The target is a KTSC domain protein from Leptospira.

Target sequence: MLIKTEFSAVDRTLERHFVTSPLIKAIGYDTETRTLEIEFHTDEILTYREISFDVYVTFMAAPSKAEFWQLYIK

Starting nanobody, numbered sequentially along the chain: QVQLQESGGGLVQAGGSLRLSCAASAADFSLYPMGWYRQAPGKERAAAAAALNNGETLAADSVKGRFTISRDNAKNTVYLQMNSLKPEDTAVYYCAAIDRRRPGLLYWGQGTQVTVSS

Folding the sequences together gives this model.
């Protein structure tokens, strides 16, 4: 399910996908800038650069988004 | 071990459509996120689209609205429907299976050439 939740702080429209996680509310990715955005249930948004598409796909497919974030992104 | 074979490439006029297929030989095909990547002349291989094992799809911004990825788990096959083709879509297109347990590890097909003439 694709849900557009909010614009990023850098004046770009980046669609974030809602996910099922106790920590993470939504995840978005910009293929042109290779930028990953993570929206937490606290409404904090963290931005990670130089993230490959396959890492983003793996993140979206992970059984635990929180665990994947801790091990491979953070 | 995953083996992948792409088909459906060819020469097409700008504005046209083409459908690529990727047949997979894999135990547990339904568990692999699948992707299509492309490599244009003189450029690095770039992502185009992915189909997650849960039915969700992801697309690169450059192809959103024009390319649609789909998968048929019963046939161990993933497809890329390419519409409104442009000369800049000319590339070798690669099917990939993504190993969720080893981030950064992809299994690749040999590629199929797509050439879009103006």
């Amino acid at each position: 399910m694709l849900i557009k939740t909010e614009f990023s702080a850098v004046d770009r429209t980046l669609e974030r996908h809602f996910v099922t996680s106790p920590l993470i509310k939504a995840i978005g990715y910009d293929t042109e800038t290779r930028t990953l955005e993570i929206e937490f249930h606290t409404d904090e948004i963290l931005t990670y650069r130089e993230i490959s598409f396959d890492v983003y796909v793996t993140f979206m497919a992970a059984p635990s988004k929180a665990e994947f974030w801790q091990l491979y992104i953070k | 071990q995953v083996q992948l074979q792409e088909s459906g490439g060819g020469l097409v006029q700008a504005g046209g459509s083409l459908r690529l297929s990727c047949a997979a030989s894999a135990a547990d095909f339904s568990l692999y996120p699948m992707g299509w990547y492309r490599q244009a002349p003189g450029k690095e291989r770039a992502a185009a689209a992915a189909a997650l094992n849960n039915g969700e799809t992801l697309a690169a911004d450059s192809v959103k609205g024009r390319f649609t990825i789909s998968r048929d788990n019963a046939k161990n096959t993933v497809y890329l429907q390419m519409n409104s083709l442009k000369p800049e879509d000319t590339a070798v297109y690669y099917c990939a299976a993504i190993d969720r347990r080893r981030p950064g590890l992809l299994y690749w097909g040999q590629g199929t050439q797509v050439t879009v003439s103006s």

All structures and binding effects here are model predictions, so experiments might show something different.

## Candidate 1

In the binder's CDR3, arginine goes in place of Pro103 and isoleucine in place of Leu106. The proline rests against the target's Thr58, Phe68 and Tyr72, and the leucine against its Asp54.

Predicted binding is weaker, and the binder has no reliable placement. A flexible, charged arginine probably suits the aromatic patch less well than proline's compact ring, though isoleucine may share the blame.

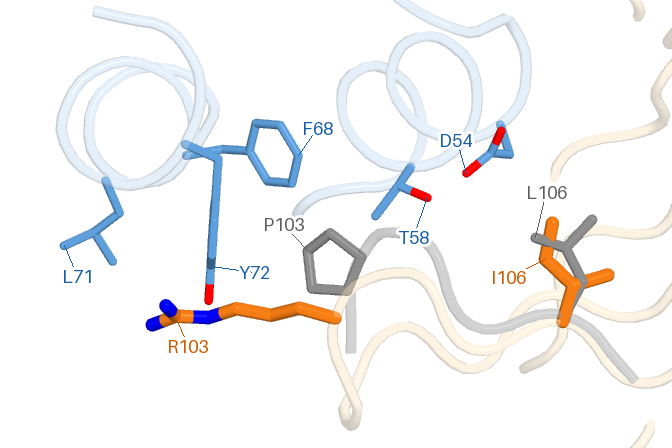
Arg103 and Ile106 overlaid on the earlier pose near target Asp54, Phe68 and Tyr72, with old side chains gray, new ones orange and target residues blue. Throughout, dashed lines are the polar contacts of just the one model drawn; the text follows the consensus of the predictions, so the two can differ.

## Candidate 2

Next come arginine in place of Pro33 (CDR1) and methionine in place of Ala50 (CDR2). Both original residues touch the target's Val57, and the alanine also meets its Phe53.

The modelled interface deteriorates sharply, leaving no dependable pose. Two small residues have become long ones, which may overcrowd this hydrophobic stretch of target helix.

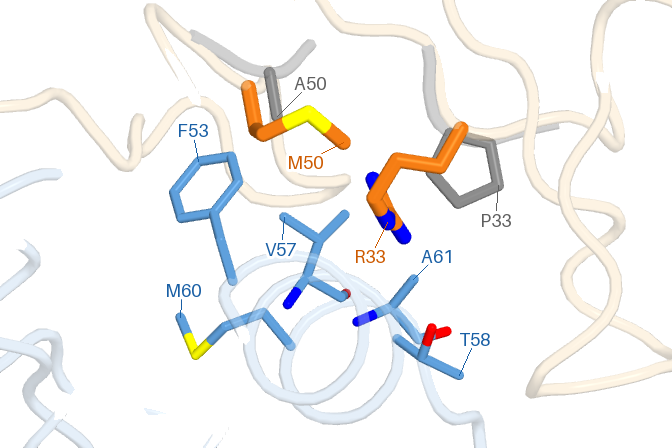
Arg33 and Met50 overlaid on the earlier pose, with target Phe53 and Val57.

## Candidate 3

This candidate has tryptophan in place of Ala50, which contacts target Phe53 and Val57, and asparagine in place of Pro103, which lies on target Thr58, Phe68 and Tyr72.

The predicted effect is strongly negative, and the binding position becomes uncertain. Tryptophan may not fit alanine's space, and polar asparagine offers aromatic rings little greasy surface.

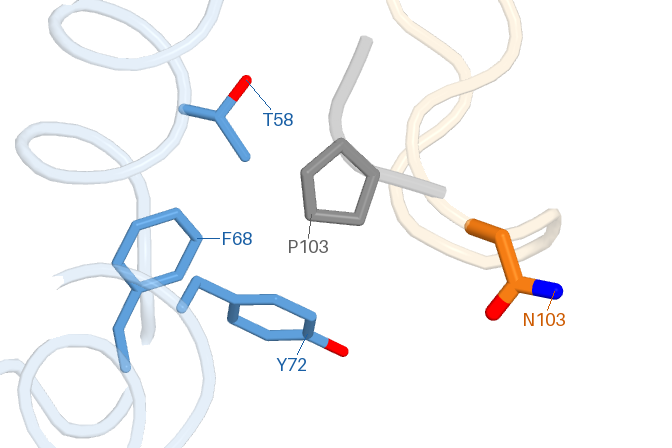
Asn103 overlaid on the earlier pose, with target Thr58, Phe68 and Tyr72.

## Candidate 4

CDR3 takes serine in place of Gly104 and phenylalanine in place of Leu106. The glycine grazes the target's Asp54, while the leucine sits against it.

The pair is computed to be unfavorable. No trustworthy complex emerges; perhaps the loop needs glycine's backbone freedom, or the ring is too bulky.

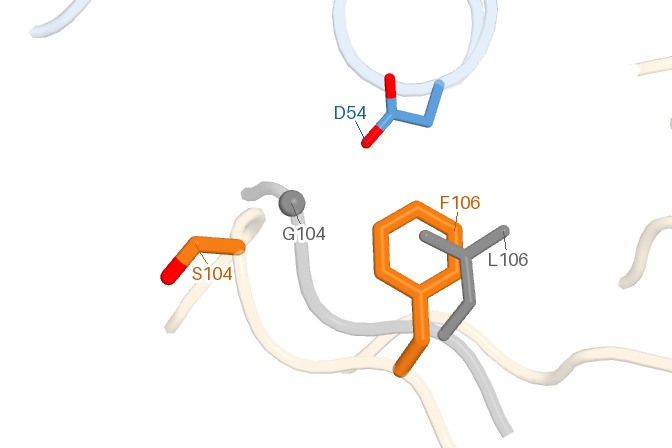
Ser104 and Phe106 with target Asp54.

## Candidate 5

In CDR2, we have isoleucine in place of Thr57 and asparagine in place of Leu58. The threonine makes no lasting target contact, whereas the leucine covers target Phe53, Tyr56 and Val57.

These substitutions are expected to reduce affinity, and the pose is unresolved. The likelier cause is the shorter, polar asparagine, which would cover that hydrophobic cluster poorly.

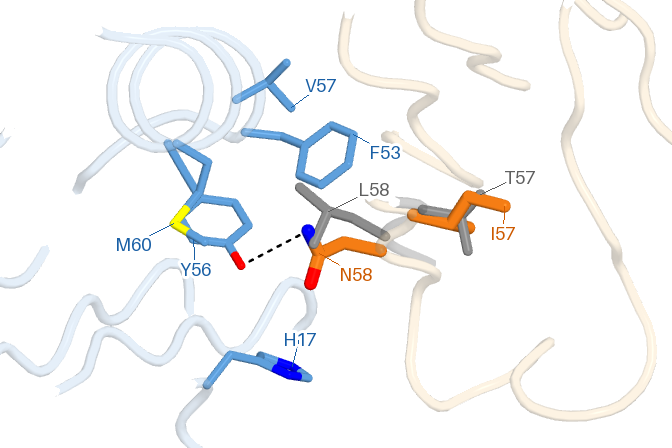
Ile57 and Asn58 with target Phe53, Tyr56, Val57 and Met60.

## Candidate 6

Here tyrosine stands in place of Pro33, a neighbor of target Val57, and phenylalanine in place of Leu52, which leans on target Met60.

Predicted binding is much weaker, with no settled placement. Either ring could be too large to let the binder approach the helix closely.

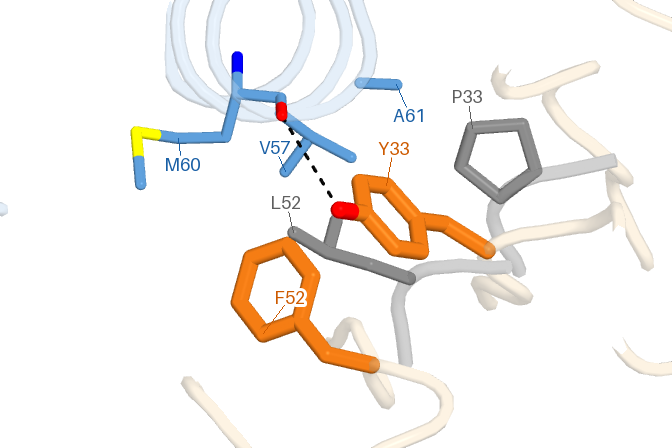
Tyr33 and Phe52 with target Val57, Met60 and Ala61.

## Candidate 7

The substitutions are methionine in place of Leu52, which contacts target Met60, and aspartate in place of Gly104, which brushes target Asp54.

The predicted effect is negative. The pose is unreliable, but repulsion between the new aspartate and the target's Asp54 is a plausible reason. The starting nanobody remains the working design.

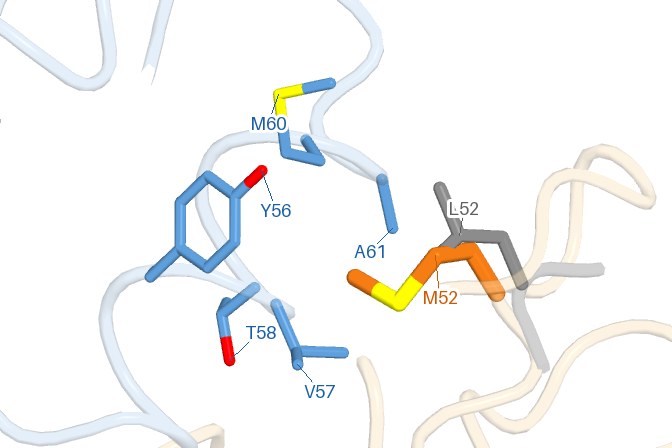
Met52 overlaid on the earlier pose, with target Val57, Met60 and Ala61.

## Candidate 8

Now threonine goes in place of Leu52 and methionine in place of Arg100, in CDR3. The leucine touches target Met60; the arginine lies against target Ala61 and hydrogen-bonds to its backbone.

The modelled interface improves, and this becomes the working design. Thr52 meets target Ala61, Met100 spans target Thr58 and Ala61, and the binder's Asn54 now hydrogen-bonds to the Ala61 backbone. Some contacts lapse: binder Leu58 with target Phe53, binder Pro103 with target Thr58, and binder Asp61's backbone hydrogen bond to target Thr31. A smaller residue and an uncharged one may together fit the helix end better.

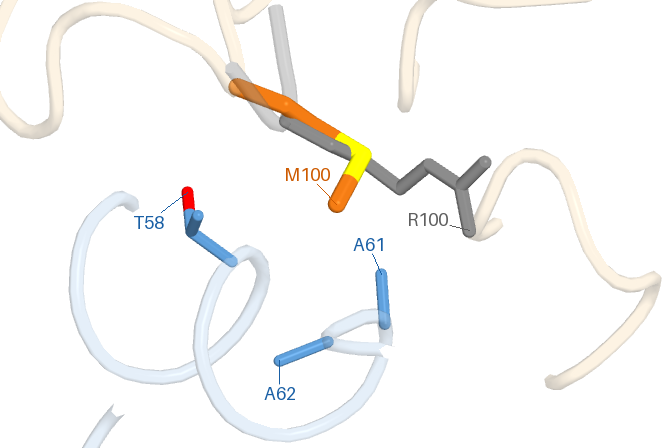
Met100 replacing arginine, with target Thr58, Ala61 and Ala62.

## Candidate 9

Consider alanine in place of Glu56, which only skims target Met60, and isoleucine in place of Met100, which covers target Thr58 and Ala61.

The change is computed to be unfavorable. Ala56 has no persistent contact, Ile100 keeps only Thr58, and binder Asn54 loses its hydrogen bond to Ala61. Branched isoleucine seems to lack methionine's reach.

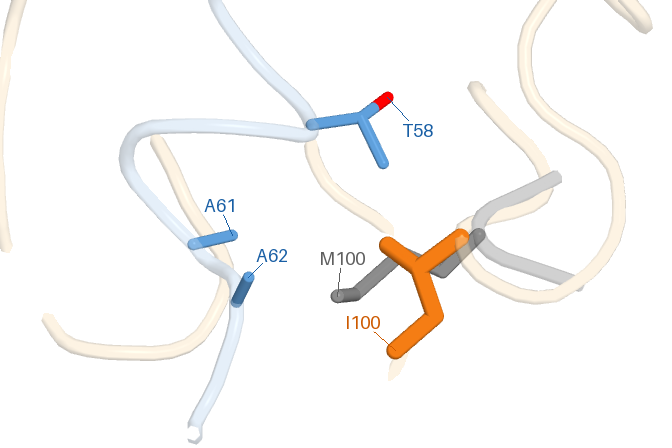
Ile100 with target Thr58, Ala61 and Ala62.

## Candidate 10

CDR2 receives tyrosine in place of Asn54, which hydrogen-bonds to the target's Ala61 backbone, and threonine in place of Leu58, now lying across target Tyr56, Val57 and Met60.

Predicted binding is weaker. Tyr54 touches Ala61 without the hydrogen bond, and Thr58 meets only the target's Phe53. Threonine is probably too short to cover this broad patch.

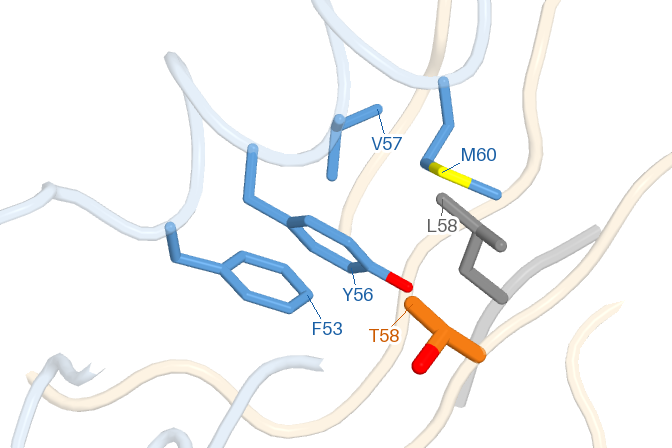
Binder Thr58 with target Phe53, Tyr56, Val57 and Met60.

## Candidate 11

Arginine returns in place of Met100, which sits on target Thr58 and Ala61, alongside methionine in place of Leu106, next to target Asp54.

Together they are expected to reduce affinity greatly. Met106 still contacts Asp54, but Arg100 scarcely reaches either of methionine's partners, and a salt bridge from binder Lys64 to target Glu15 disappears. This suggests that nonpolar packing at position 100 matters, although its effect is not isolated.

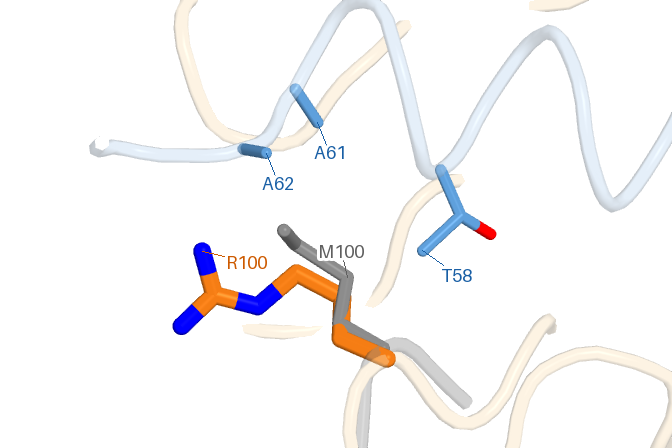
Arg100 replacing methionine, with target Thr58, Ala61 and Ala62.

## Candidate 12

This candidate puts tyrosine in place of Ala50, beside target Phe53 and Val57, and valine in place of Pro103, beside target Phe68 and Tyr72.

The modelled interface deteriorates badly, and no convincing pose remains. Bulk at position 50 is again suspect. Valine is nonpolar, but cannot constrain the loop as proline does.

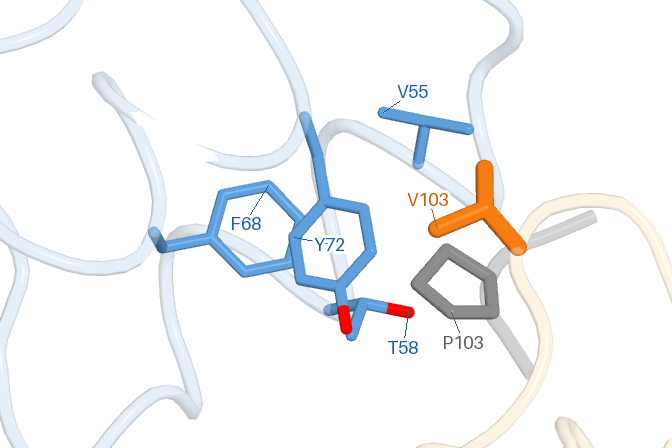
Val103 overlaid on the earlier pose, with target Phe68 and Tyr72.

## Candidate 13

Next are valine in place of Pro33, now in faint contact with target Val57 and Ala61, and tyrosine in place of Ile98, which rests on target Asp54 and Val57 from CDR3.

The pair is computed to be highly unfavorable, with the binder's placement left in doubt. Tyrosine may crowd the helix, or CDR1 may depend on proline for its shape.

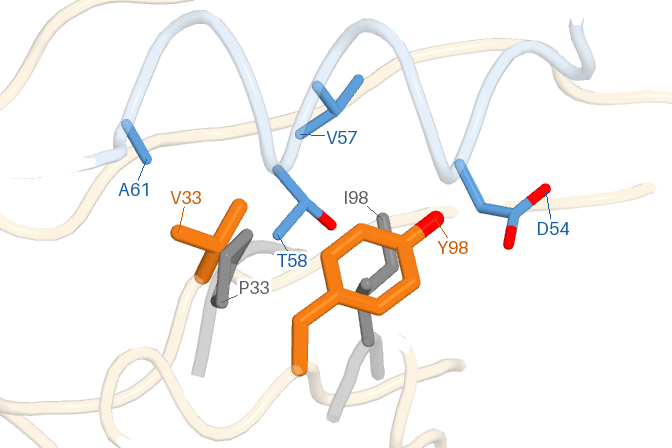
Val33 and Tyr98 with target Asp54, Val57 and Ala61.

## Candidate 14

We now have alanine in place of Thr52 and lysine in place of Asn53. The threonine sits against target Ala61, which the asparagine just reaches.

Predicted binding is far weaker, and the complex is poorly defined. Alanine may leave a gap, or the long, charged lysine may fit badly.

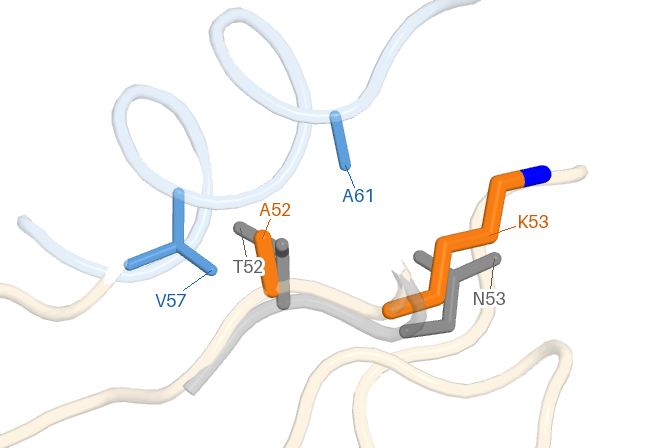
Ala52 and Lys53 with target Val57 and Ala61.

## Candidate 15

The binder gets asparagine in place of Thr52, at target Ala61, and alanine in place of Pro103, at target Phe68 and Tyr72.

The predicted effect is strongly negative, without a credible pose. Both substitutions remove nonpolar surface, and alanine also loosens the loop, so either could be responsible.

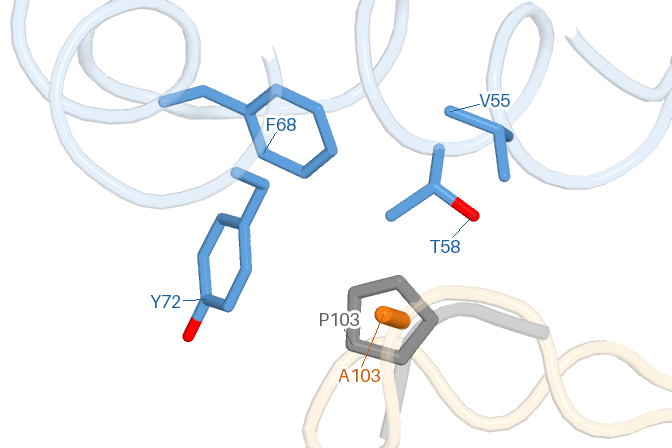
Ala103 overlaid on the earlier pose, with target Phe68 and Tyr72.

## Candidate 16

Tyrosine goes in place of Ala59 in CDR2 and in place of Arg101 in CDR3. Neither original residue touches the target consistently.

The pair is expected to enhance affinity, and both join the working design. Tyr59 makes no regular contact, and Tyr101 only brushes target Tyr72. Binder Leu58 regains target Phe53, while binder Asn54 loses its hydrogen bond to Ala61. These contacts do not explain the gain well; an effect on loop shape is possible.

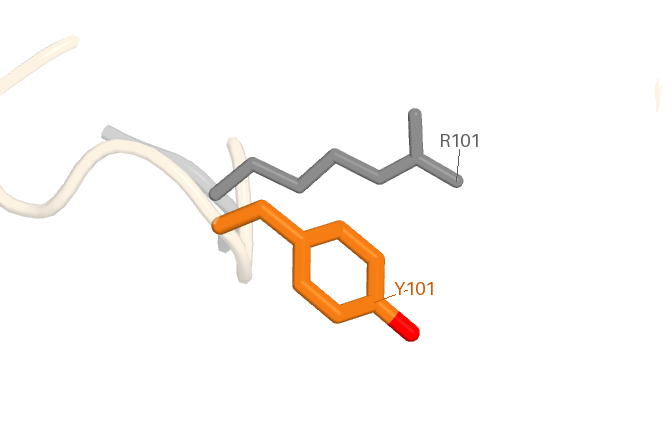
Tyr101 replacing arginine, with no target residue near enough to be drawn.

## Candidate 17

Here histidine stands in place of Leu58, which covers target Phe53, Tyr56, Val57 and Met60, and methionine in place of Ile98, which contacts target Asp54 and Val57.

Predicted binding is stronger, so both substitutions enter the working design. His58 keeps leucine's partners and adds a hydrogen bond to Tyr56. Met98 keeps isoleucine's and extends to target Thr58. Each adds an interaction without sacrificing packing, which likely explains the gain, though their shares cannot be separated.

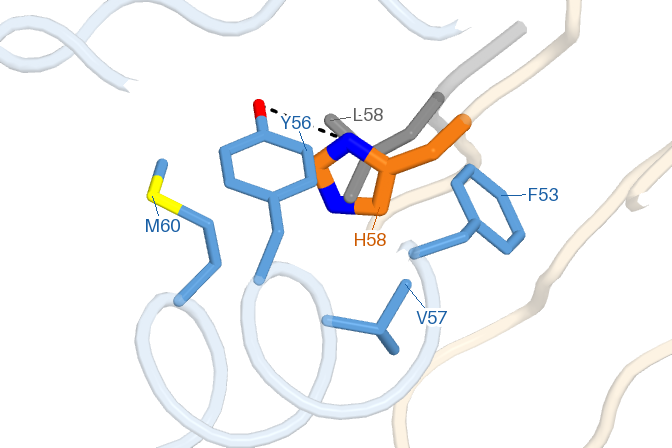
His58 with target Phe53, Tyr56, Val57 and Met60.

## Candidate 18

CDR3 takes leucine in place of Met100, which lies on target Thr58 and Ala61, and aspartate in place of Pro103, which lies on target Phe68 and Tyr72.

The modelled interface deteriorates markedly. Asp103 has no stable contact, and Leu100 shifts to target Val55, Thr58 and Phe68. Binder Tyr101 moves onto target Thr58, Phe68 and Tyr72, while binder Met98 loses Thr58. The loop apparently rearranges, perhaps because a charge suits the aromatic patch poorly, and its new contacts do not compensate.

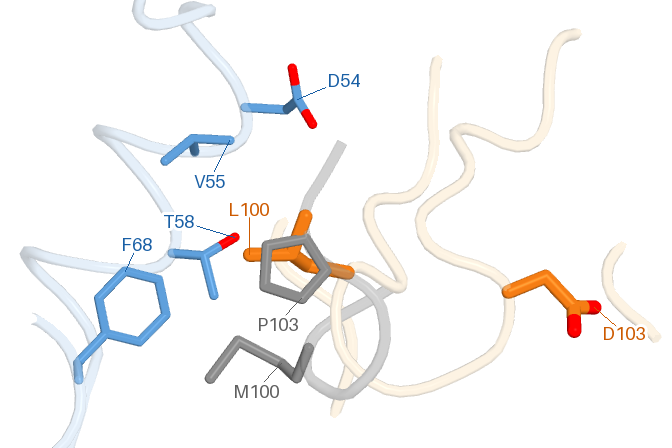
Leu100 and Asp103, with the old binder overlaid on the new pose near target Val55, Thr58 and Phe68.

## Candidate 19

The substitutions are tyrosine in place of His58 and glutamate in place of Met98. The histidine covers target Phe53, Tyr56, Val57 and Met60, hydrogen-bonding to Tyr56; the methionine touches target Asp54, Val57 and Thr58.

This is computed to be very unfavorable, and the pose is no longer dependable. Glutamate would bring negative charge next to Asp54, and tyrosine may be too long for histidine's site.

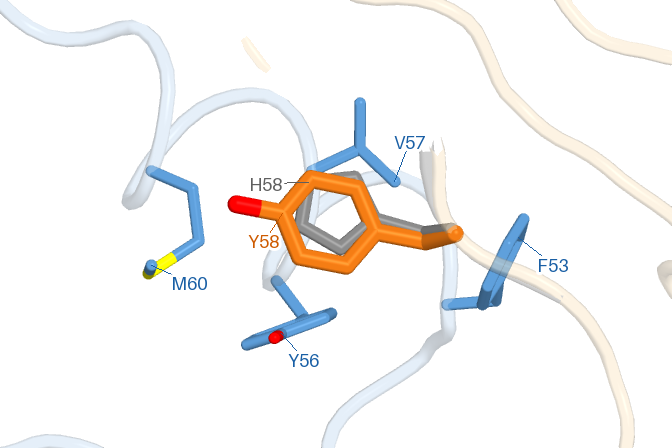
Tyr58 overlaid on the earlier pose, with target Phe53, Tyr56, Val57 and Met60.

## The resulting design

Candidate 17 is the best overall, with a confidently modelled interface and much stronger predicted binding than the start. It carries Thr52, His58, Tyr59, Met98, Met100 and Tyr101.

Final sequence: QVQLQESGGGLVQAGGSLRLSCAASAADFSLYPMGWYRQAPGKERAAAAAATNNGETHYADSVKGRFTISRDNAKNTVYLQMNSLKPEDTAVYYCAAMDMYRPGLLYWGQGTQVTVSS

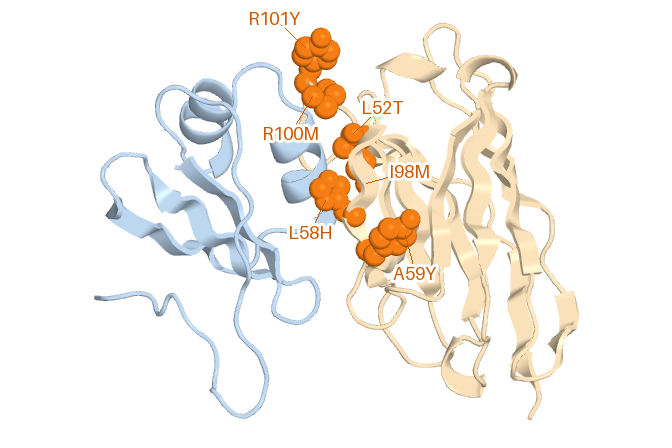
The final complex, with the target pale blue, the binder pale orange and side chains that differ from the start as orange spheres.

## What the target asks of a binder

The predictions favor close, mostly nonpolar packing along the target helix from Phe53 to Ala61. Small binder residues, Ala47 and Ala50, lie against Phe53. Binder position 58 favors a medium-sized side chain that covers Phe53, Tyr56, Val57 and Met60, with histidine adding a hydrogen bond. Flexible methionines at binder positions 98 and 100 follow the helix from Asp54 to Ala61, where the binder's compact Thr52 also sits.

Binder Pro103 suits the target's Phe68 and Tyr72, while binder Gly104 and Leu106 meet its Asp54, the glycine through a backbone hydrogen bond. In the framework, Ala60 touches target Thr31, and Asp61 forms a salt bridge with target Arg12 despite lying near the like-charged Asp30.

The predictions disfavor bulk at binder positions 33 and 50, short polar residues at 58, replacing Pro103, and acidic side chains near the target's Asp54. Because every substitution came with a partner, these preferences are inferences from pairs.